Interviewer: The target is bacterial ribose 5-phosphate isomerase B.

Target sequence: MKIALGSDHRGDHAVTSLAKHLREQGHEVILVGPCDGQSRDYPDEAFLVAKSVTDGNADRGVLVCGSGNGICIAANKVAGARAAIGYSIEAAEMARRHNDANVICFSGDHSDINVIARSVDAFLRAEFEGGRHARRVKKIEAIERGEDPAKITATTRS

Starting minibinder: MSVLYYVGNDKDFDKFIKAATLHHIHTFDEAIKNGASERIVRREYDYTWDYWNHTGELLADKKLREKLKKKLEEVAEKYKEYRKRVRRSR

This is the structural model for those sequences.
Amino acid sequence: MKIALGSDHRGDHAVTSLAKHLREQGHEVILVGPCDGQSRDYPDEAFLVAKSVTDGNADRGVLVCGSGNGICIAANKVAGARAAIGYSIEAAEMARRHNDANVICFSGDHSDINVIARSVDAFLRAEFEGGRHARRVKKIEAIERGEDPAKITATTRS
Amino acid sequence: MSVLYYVGNDKDFDKFIKAATLHHIHTFDEAIKNGASERIVRREYDYTWDYWNHTGELLADKKLREKLKKKLEEVAEKYKEYRKRVRRSR
Repeated sequence: MKIALGSDHRGDHAVTSLAKHLREQGHEVILVGPCDGQSRDYPDEAFLVAKSVTDGNADRGVLVCGSGNGICIAANKVAGARAAIGYSIEAAEMARRHNDANVICFSGDHSDINVIARSVDAFLRAEFEGGRHARRVKKIEAIERGEDPAKITATTRS
Repeated sequence: MSVLYYVGNDKDFDKFIKAATLHHIHTFDEAIKNGASERIVRREYDYTWDYWNHTGELLADKKLREKLKKKLEEVAEKYKEYRKRVRRSR
């Protein structure tokens, strides 16, 4: 798969280690990082990772910052991105299975790098289950378009 | 400013490690310059060395590795000088 990775400086060790791990697994890796030691802000990293996924240049994105929350919020502002917090291996797996997440976010401050790697492996292996979960994802997409999700009904009538 | 690093080989990895290392050093320097708390300056120092200690060996370009190592040694000296100044101002 093609995997885009981004972080602030707190997550650089995690994404560097993860990039090596993913390449050893046979994945293609895109790292988002600073230009020649210049300043960066985590929303810029989130944007480039999420955009890479929604444009089809990457299949999945991984983001790491201090708590993980801000970078996840920022990624979710990109149309077509669905970012989740990987607070456990199971949470990362369920983000795929139930929520069709295409970006997974971690705390650089509070997460073990080996746990992050195992969580990403689970996230990449898991498949969206569809069914009733698909209706809920359609509701999320409606919110994204500025529409009332309560108006999304079963598609079986068409 | 952030950019994409397409990592197809070890030389591409060197570019990212260089950029990240220089960014850590810059962030540490700015913490001192802007008068950040001792805790924050120490935290940026630790992030800088933690990244180097885990990634410096991954650099394929030996000249680059030596150049960055010198910069990390300068960071250590700057931190020692910083700590002396802070103790005197108490």

All structures here are modeled, so every effect on binding is a prediction, not a measurement.

What happens with Y6W+V7W?

Designer: Binder Tyr6 rests on target Ile30, while binder Val7 contacts target Arg23 and Leu31 and pairs with the Val29 backbone. The mutant ranks worse, so the starting design remains our template. Trp6 only grazes the target, and Trp7 touches Val29 without the backbone hydrogen bond. The rings may be too bulky for this strand pairing, though their effects aren't separated.

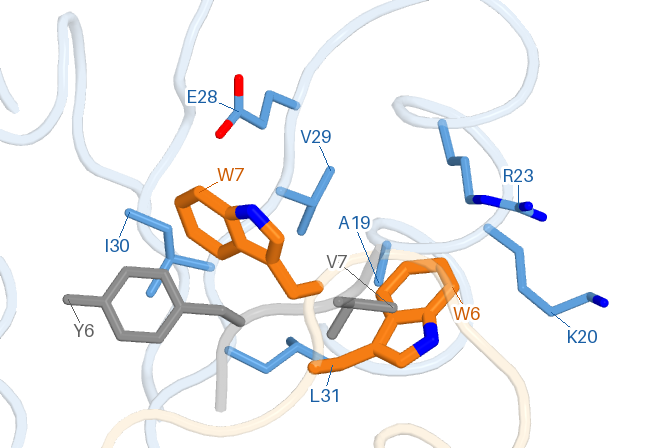
Y6W+V7W near target Arg23, Val29, Ile30 and Leu31, with old side chains gray, new ones orange and target residues blue. These views use one predicted model apiece and draw its polar contacts as dashes; the text counts only contacts that most of the models share.

Interviewer: What about F16L, in the first helix?

Designer: Binder Phe16 covers target Leu31 and Gly33. Leucine ranks worse. It keeps Leu31 but loses Gly33, suggesting that a broad ring better covers the backbone glycine leaves exposed.

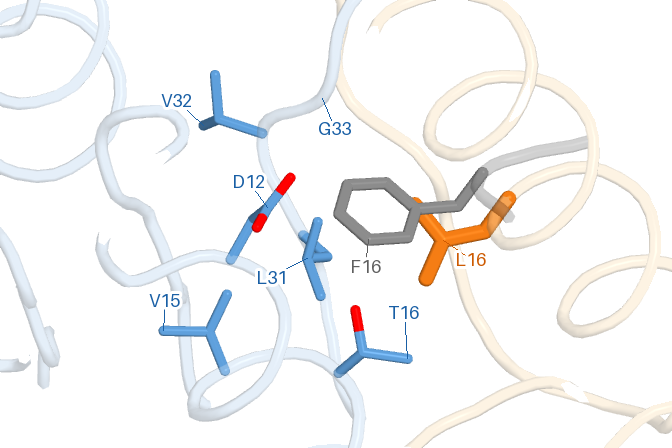
F16L beside target Leu31 and Gly33.

Interviewer: And N9V?

Designer: Binder Asn9, in the loop after the strand, only brushes target Arg23. This mutant ranks far worse. Val9 makes no lasting contact, and the binder's N-terminus loses its hydrogen bonds to target Cys35, Ser39 and Glu45. Local contacts don't explain that; perhaps branched valine distorts the turn and shifts the strand.

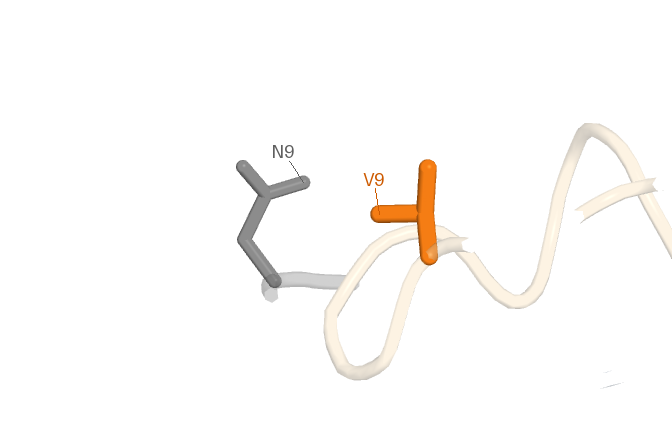
N9V, with the old binder overlaid on the new pose.

Interviewer: How does T55V fare?

Designer: Binder Thr55, in the second helix, leans on target Thr16. The ranking is about the same, and the template keeps threonine. Similarly shaped valine makes the same contact, so the hydroxyl seems dispensable.

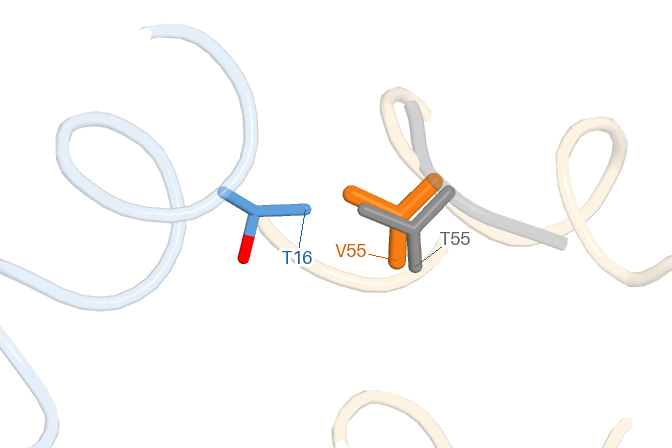
T55V beside target Thr16.

Interviewer: What does V3L+F13T do?

Designer: Binder Val3 pairs with the backbone of target Gly33 and touches Cys35. Binder Phe13 nestles among target Thr16, Ala19, Lys20 and Leu31. The pair ranks worse. Leu3 loses the backbone bond, and Thr13 reaches none of the ring's partners. Either looser pairing or lost hydrophobic burial could be responsible.

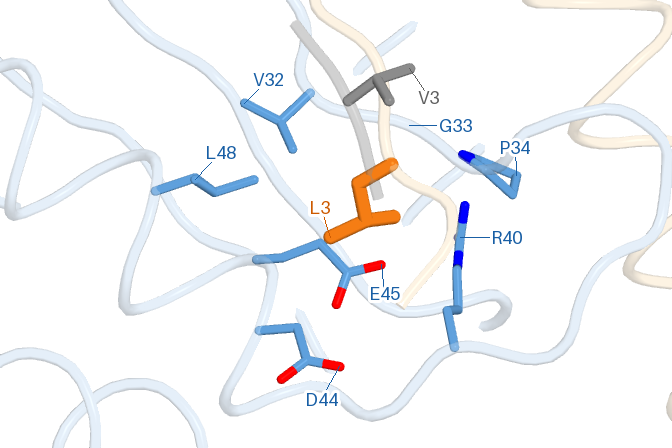
V3L near target Val32, Gly33, Pro34 and Arg40.

Interviewer: What about M1Q+Y5W?

Designer: Binder Met1 forms backbone hydrogen bonds with target Cys35 and Ser39 and lies against Cys35. Binder Tyr5 covers target Leu31 and Gly33, bonding to the Leu31 and Pro34 backbones. This mutant ranks better and becomes the template. Those hydrogen bonds persist, Gln1 now lies against target Gln38, and binder His26 gains contact with target Gly37. Glutamine may suit the polar loop, or tryptophan may cover the strand more fully; neither can be credited alone.

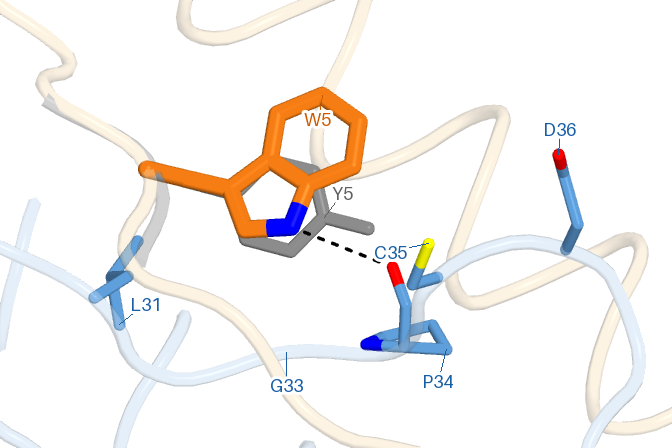
Y5W beside target Leu31, Gly33 and Pro34.

Interviewer: And A20M?

Designer: Binder Ala20, in the first helix, scarcely reaches target Pro34. Methionine ranks better and joins the template. It contacts target Asp12, Pro34 and Arg40, so its long, flexible side chain probably fills space that alanine leaves empty.

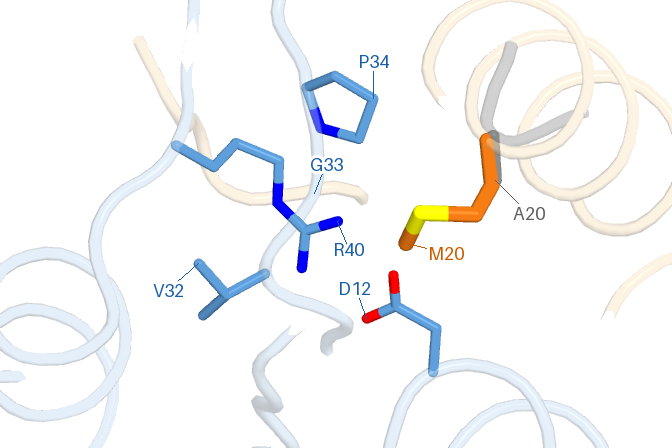
A20M among target Asp12, Pro34 and Arg40.

Interviewer: How does L58F compare?

Designer: Binder Leu58, in the second helix, touches target Lys20. The mutant ranks about level with the template and isn't kept. Phenylalanine adds target Thr16 and Ser17, but a ring may gain little from that polar surface.

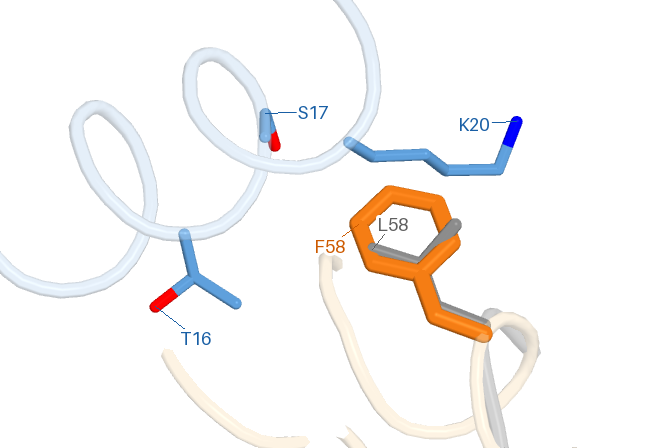
L58F beside target Thr16, Ser17 and Lys20.

Interviewer: What happens with Y51N?

Designer: Binder Tyr51 lies across target Asp12, His13 and Thr16, hydrogen-bonding to Thr16. The result is a worse ranking. Asparagine only skims Asp12 and His13 and loses that bond. It is probably too short to bridge the binder and target helices.

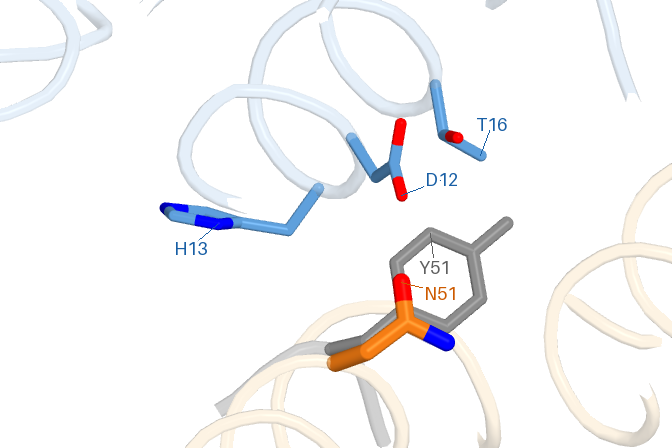
Y51N facing target Asp12, His13 and Thr16.

Interviewer: And V7I?

Designer: In this template, binder Val7 contacts target Arg23 and Val29 and pairs with the Val29 backbone. The ranking hardly moves, so valine stays. Isoleucine preserves the pairing and the Arg23 contact while shifting its packing from Val29 to Leu31, apparently an even trade.

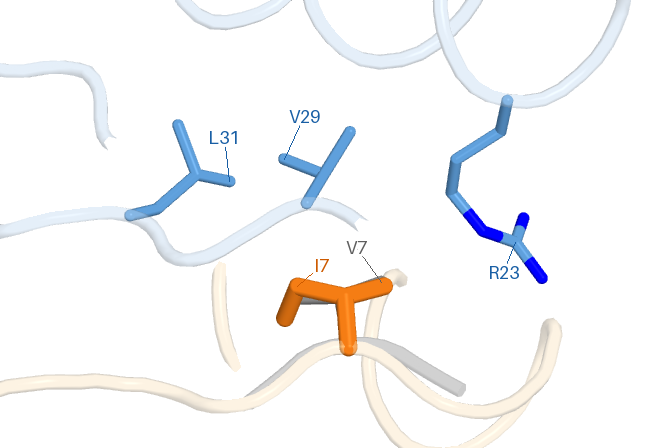
V7I beside target Arg23, Val29 and Leu31.

Interviewer: What does H23Y+L58F do?

Designer: Binder His23, in the first helix, hydrogen-bonds to target His9 and the Gln38 backbone and contacts Pro34, Ser39 and Arg40. Binder Leu58 meets target Lys20. Together the mutations rank about the same, and neither is adopted. Tyr23 keeps the His9 bond and switches to the Arg40 backbone, while Phe58 again adds Thr16 and Ser17. Binder His26 and Thr27 lose contacts, possibly offsetting any gain.

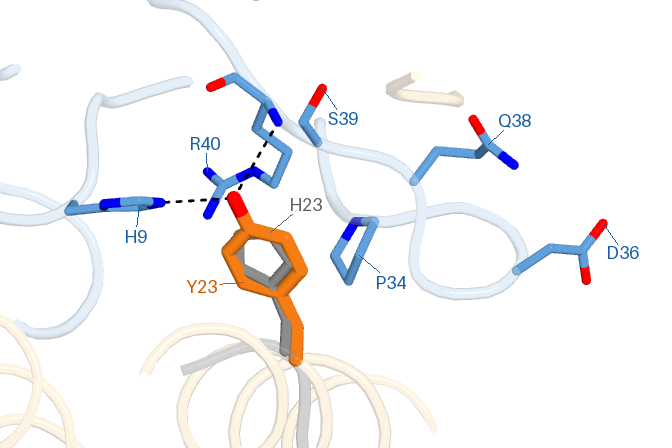
H23Y near target His9, Pro34, Gln38 and Arg40.

Interviewer: How about Y47T+Y51H?

Designer: In the binder's second helix, Tyr47 touches target His9 and Arg10, and Tyr51 spans target Asp12, His13 and Thr16. This combination ranks worse. Thr47 retains its partners, but His51 loses Thr16, hydrogen bond included. That echoes Y51N and points to position 51, although Y47T may contribute.

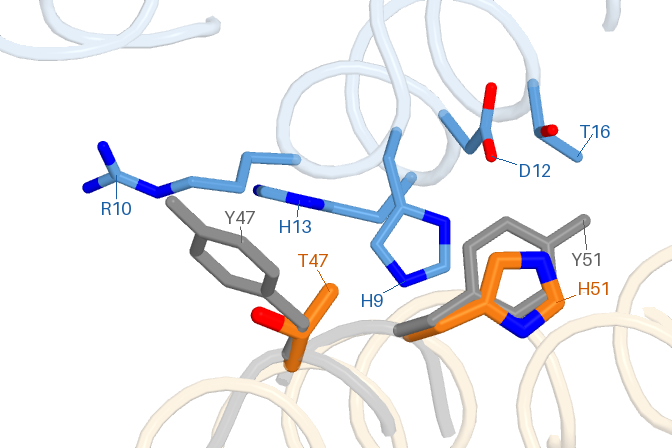
Y47T+Y51H along target His9, Arg10, Asp12, His13 and Thr16.

Interviewer: And N9S+H23Y?

Designer: Binder Asn9 lies just within reach of target Arg23, and binder His23 links target His9 to the Gln38 loop. The ranking is essentially unchanged, and the template stands. Ser9 remains marginal, while Tyr23 bonds to His9 and the Arg40 backbone. Small, polar serine may accommodate the turn in a way valine cannot.

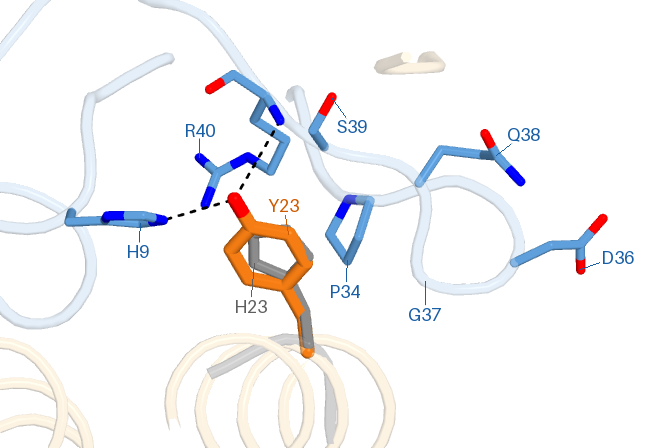
H23Y beside target His9, Pro34, Gly37 and Arg40.

Interviewer: What does H23Y do alone?

Designer: It replaces the same histidine bridge between target His9 and Gln38, and ranks roughly even, so histidine stays. Tyrosine again bonds to His9 and the Arg40 backbone, while binder His26 loses its bond to target Gly37 and binder Thr27 leaves His9. This looks like an exchange of comparable contacts, and suggests N9S is nearly neutral too.

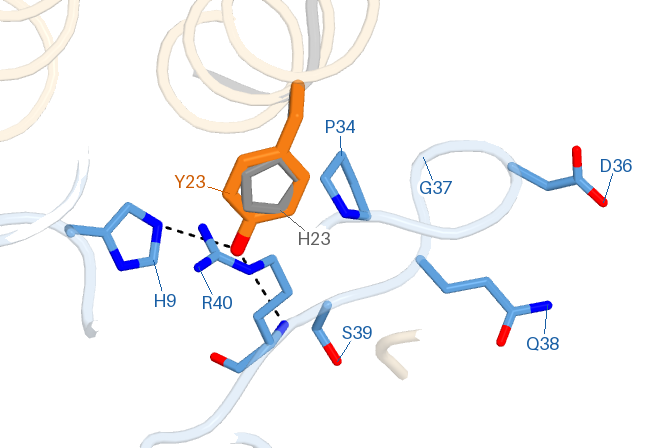
H23Y with target His9, Gly37, Gln38 and Arg40.

Interviewer: What about Y6D+V7I?

Designer: Binder Tyr6 sits against target Ile30, and binder Val7 against target Arg23 and Val29. There is no clear change in rank, and the pair isn't kept. Asp6 largely lets go of Ile30, while Ile7 keeps the backbone pairing and adds target Leu31. Since V7I alone is neutral, the ring at position 6 appears unnecessary.

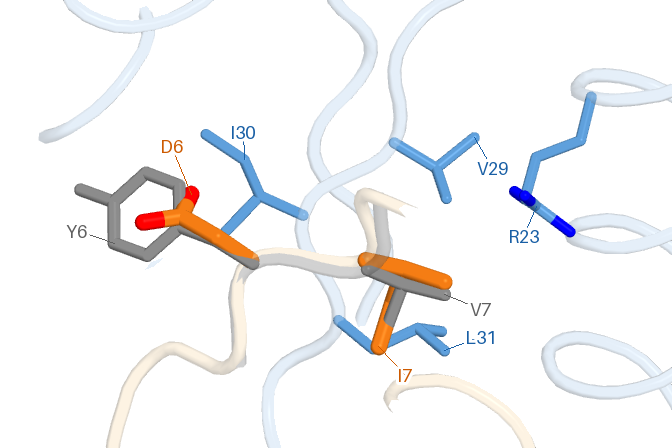
Y6D+V7I near target Arg23, Val29, Ile30 and Leu31.

Interviewer: Which design is best overall?

Designer: The one carrying M1Q+Y5W+A20M. It ranks far better than the start, with a confidently predicted interface.

Final sequence: QSVLWYVGNDKDFDKFIKAMTLHHIHTFDEAIKNGASERIVRREYDYTWDYWNHTGELLADKKLREKLKKKLEEVAEKYKEYRKRVRRSR

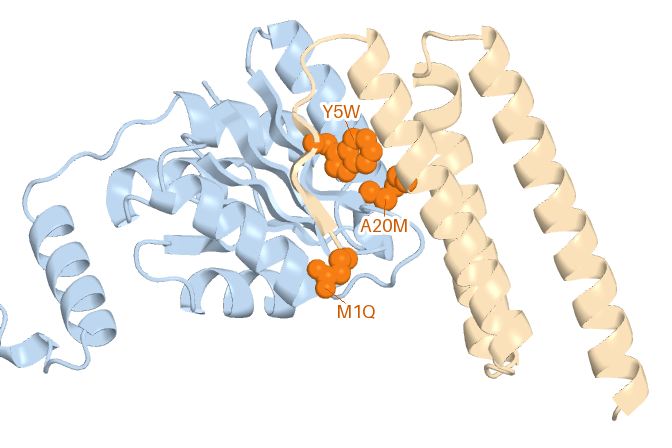
The final complex, with the target pale blue, the binder pale orange and side chains that differ from the start as orange spheres.

Interviewer: What does this target want from a binder?

Designer: The predictions favor a strand whose positions 3, 5 and 7 pair with the backbones of target Gly33, Leu31 and Val29. On the binder, they favor Gln1 together with Trp5, keeping Val3, and valine or isoleucine at 7. The helices do best with aromatic Phe13 and Phe16 around target Leu31, a long hydrophobic methionine at 20 against target Pro34, and Tyr51 reaching target Thr16. Either histidine or tyrosine serves at 23, and positions 55 and 58 tolerate the hydrophobic replacements tried.

The predictions argue against valine at binder position 9, smaller side chains at 16 or 51, paired tryptophans at 6 and 7, and V3L+F13T. They favor filling gaps in the interface while preserving the strand pairing.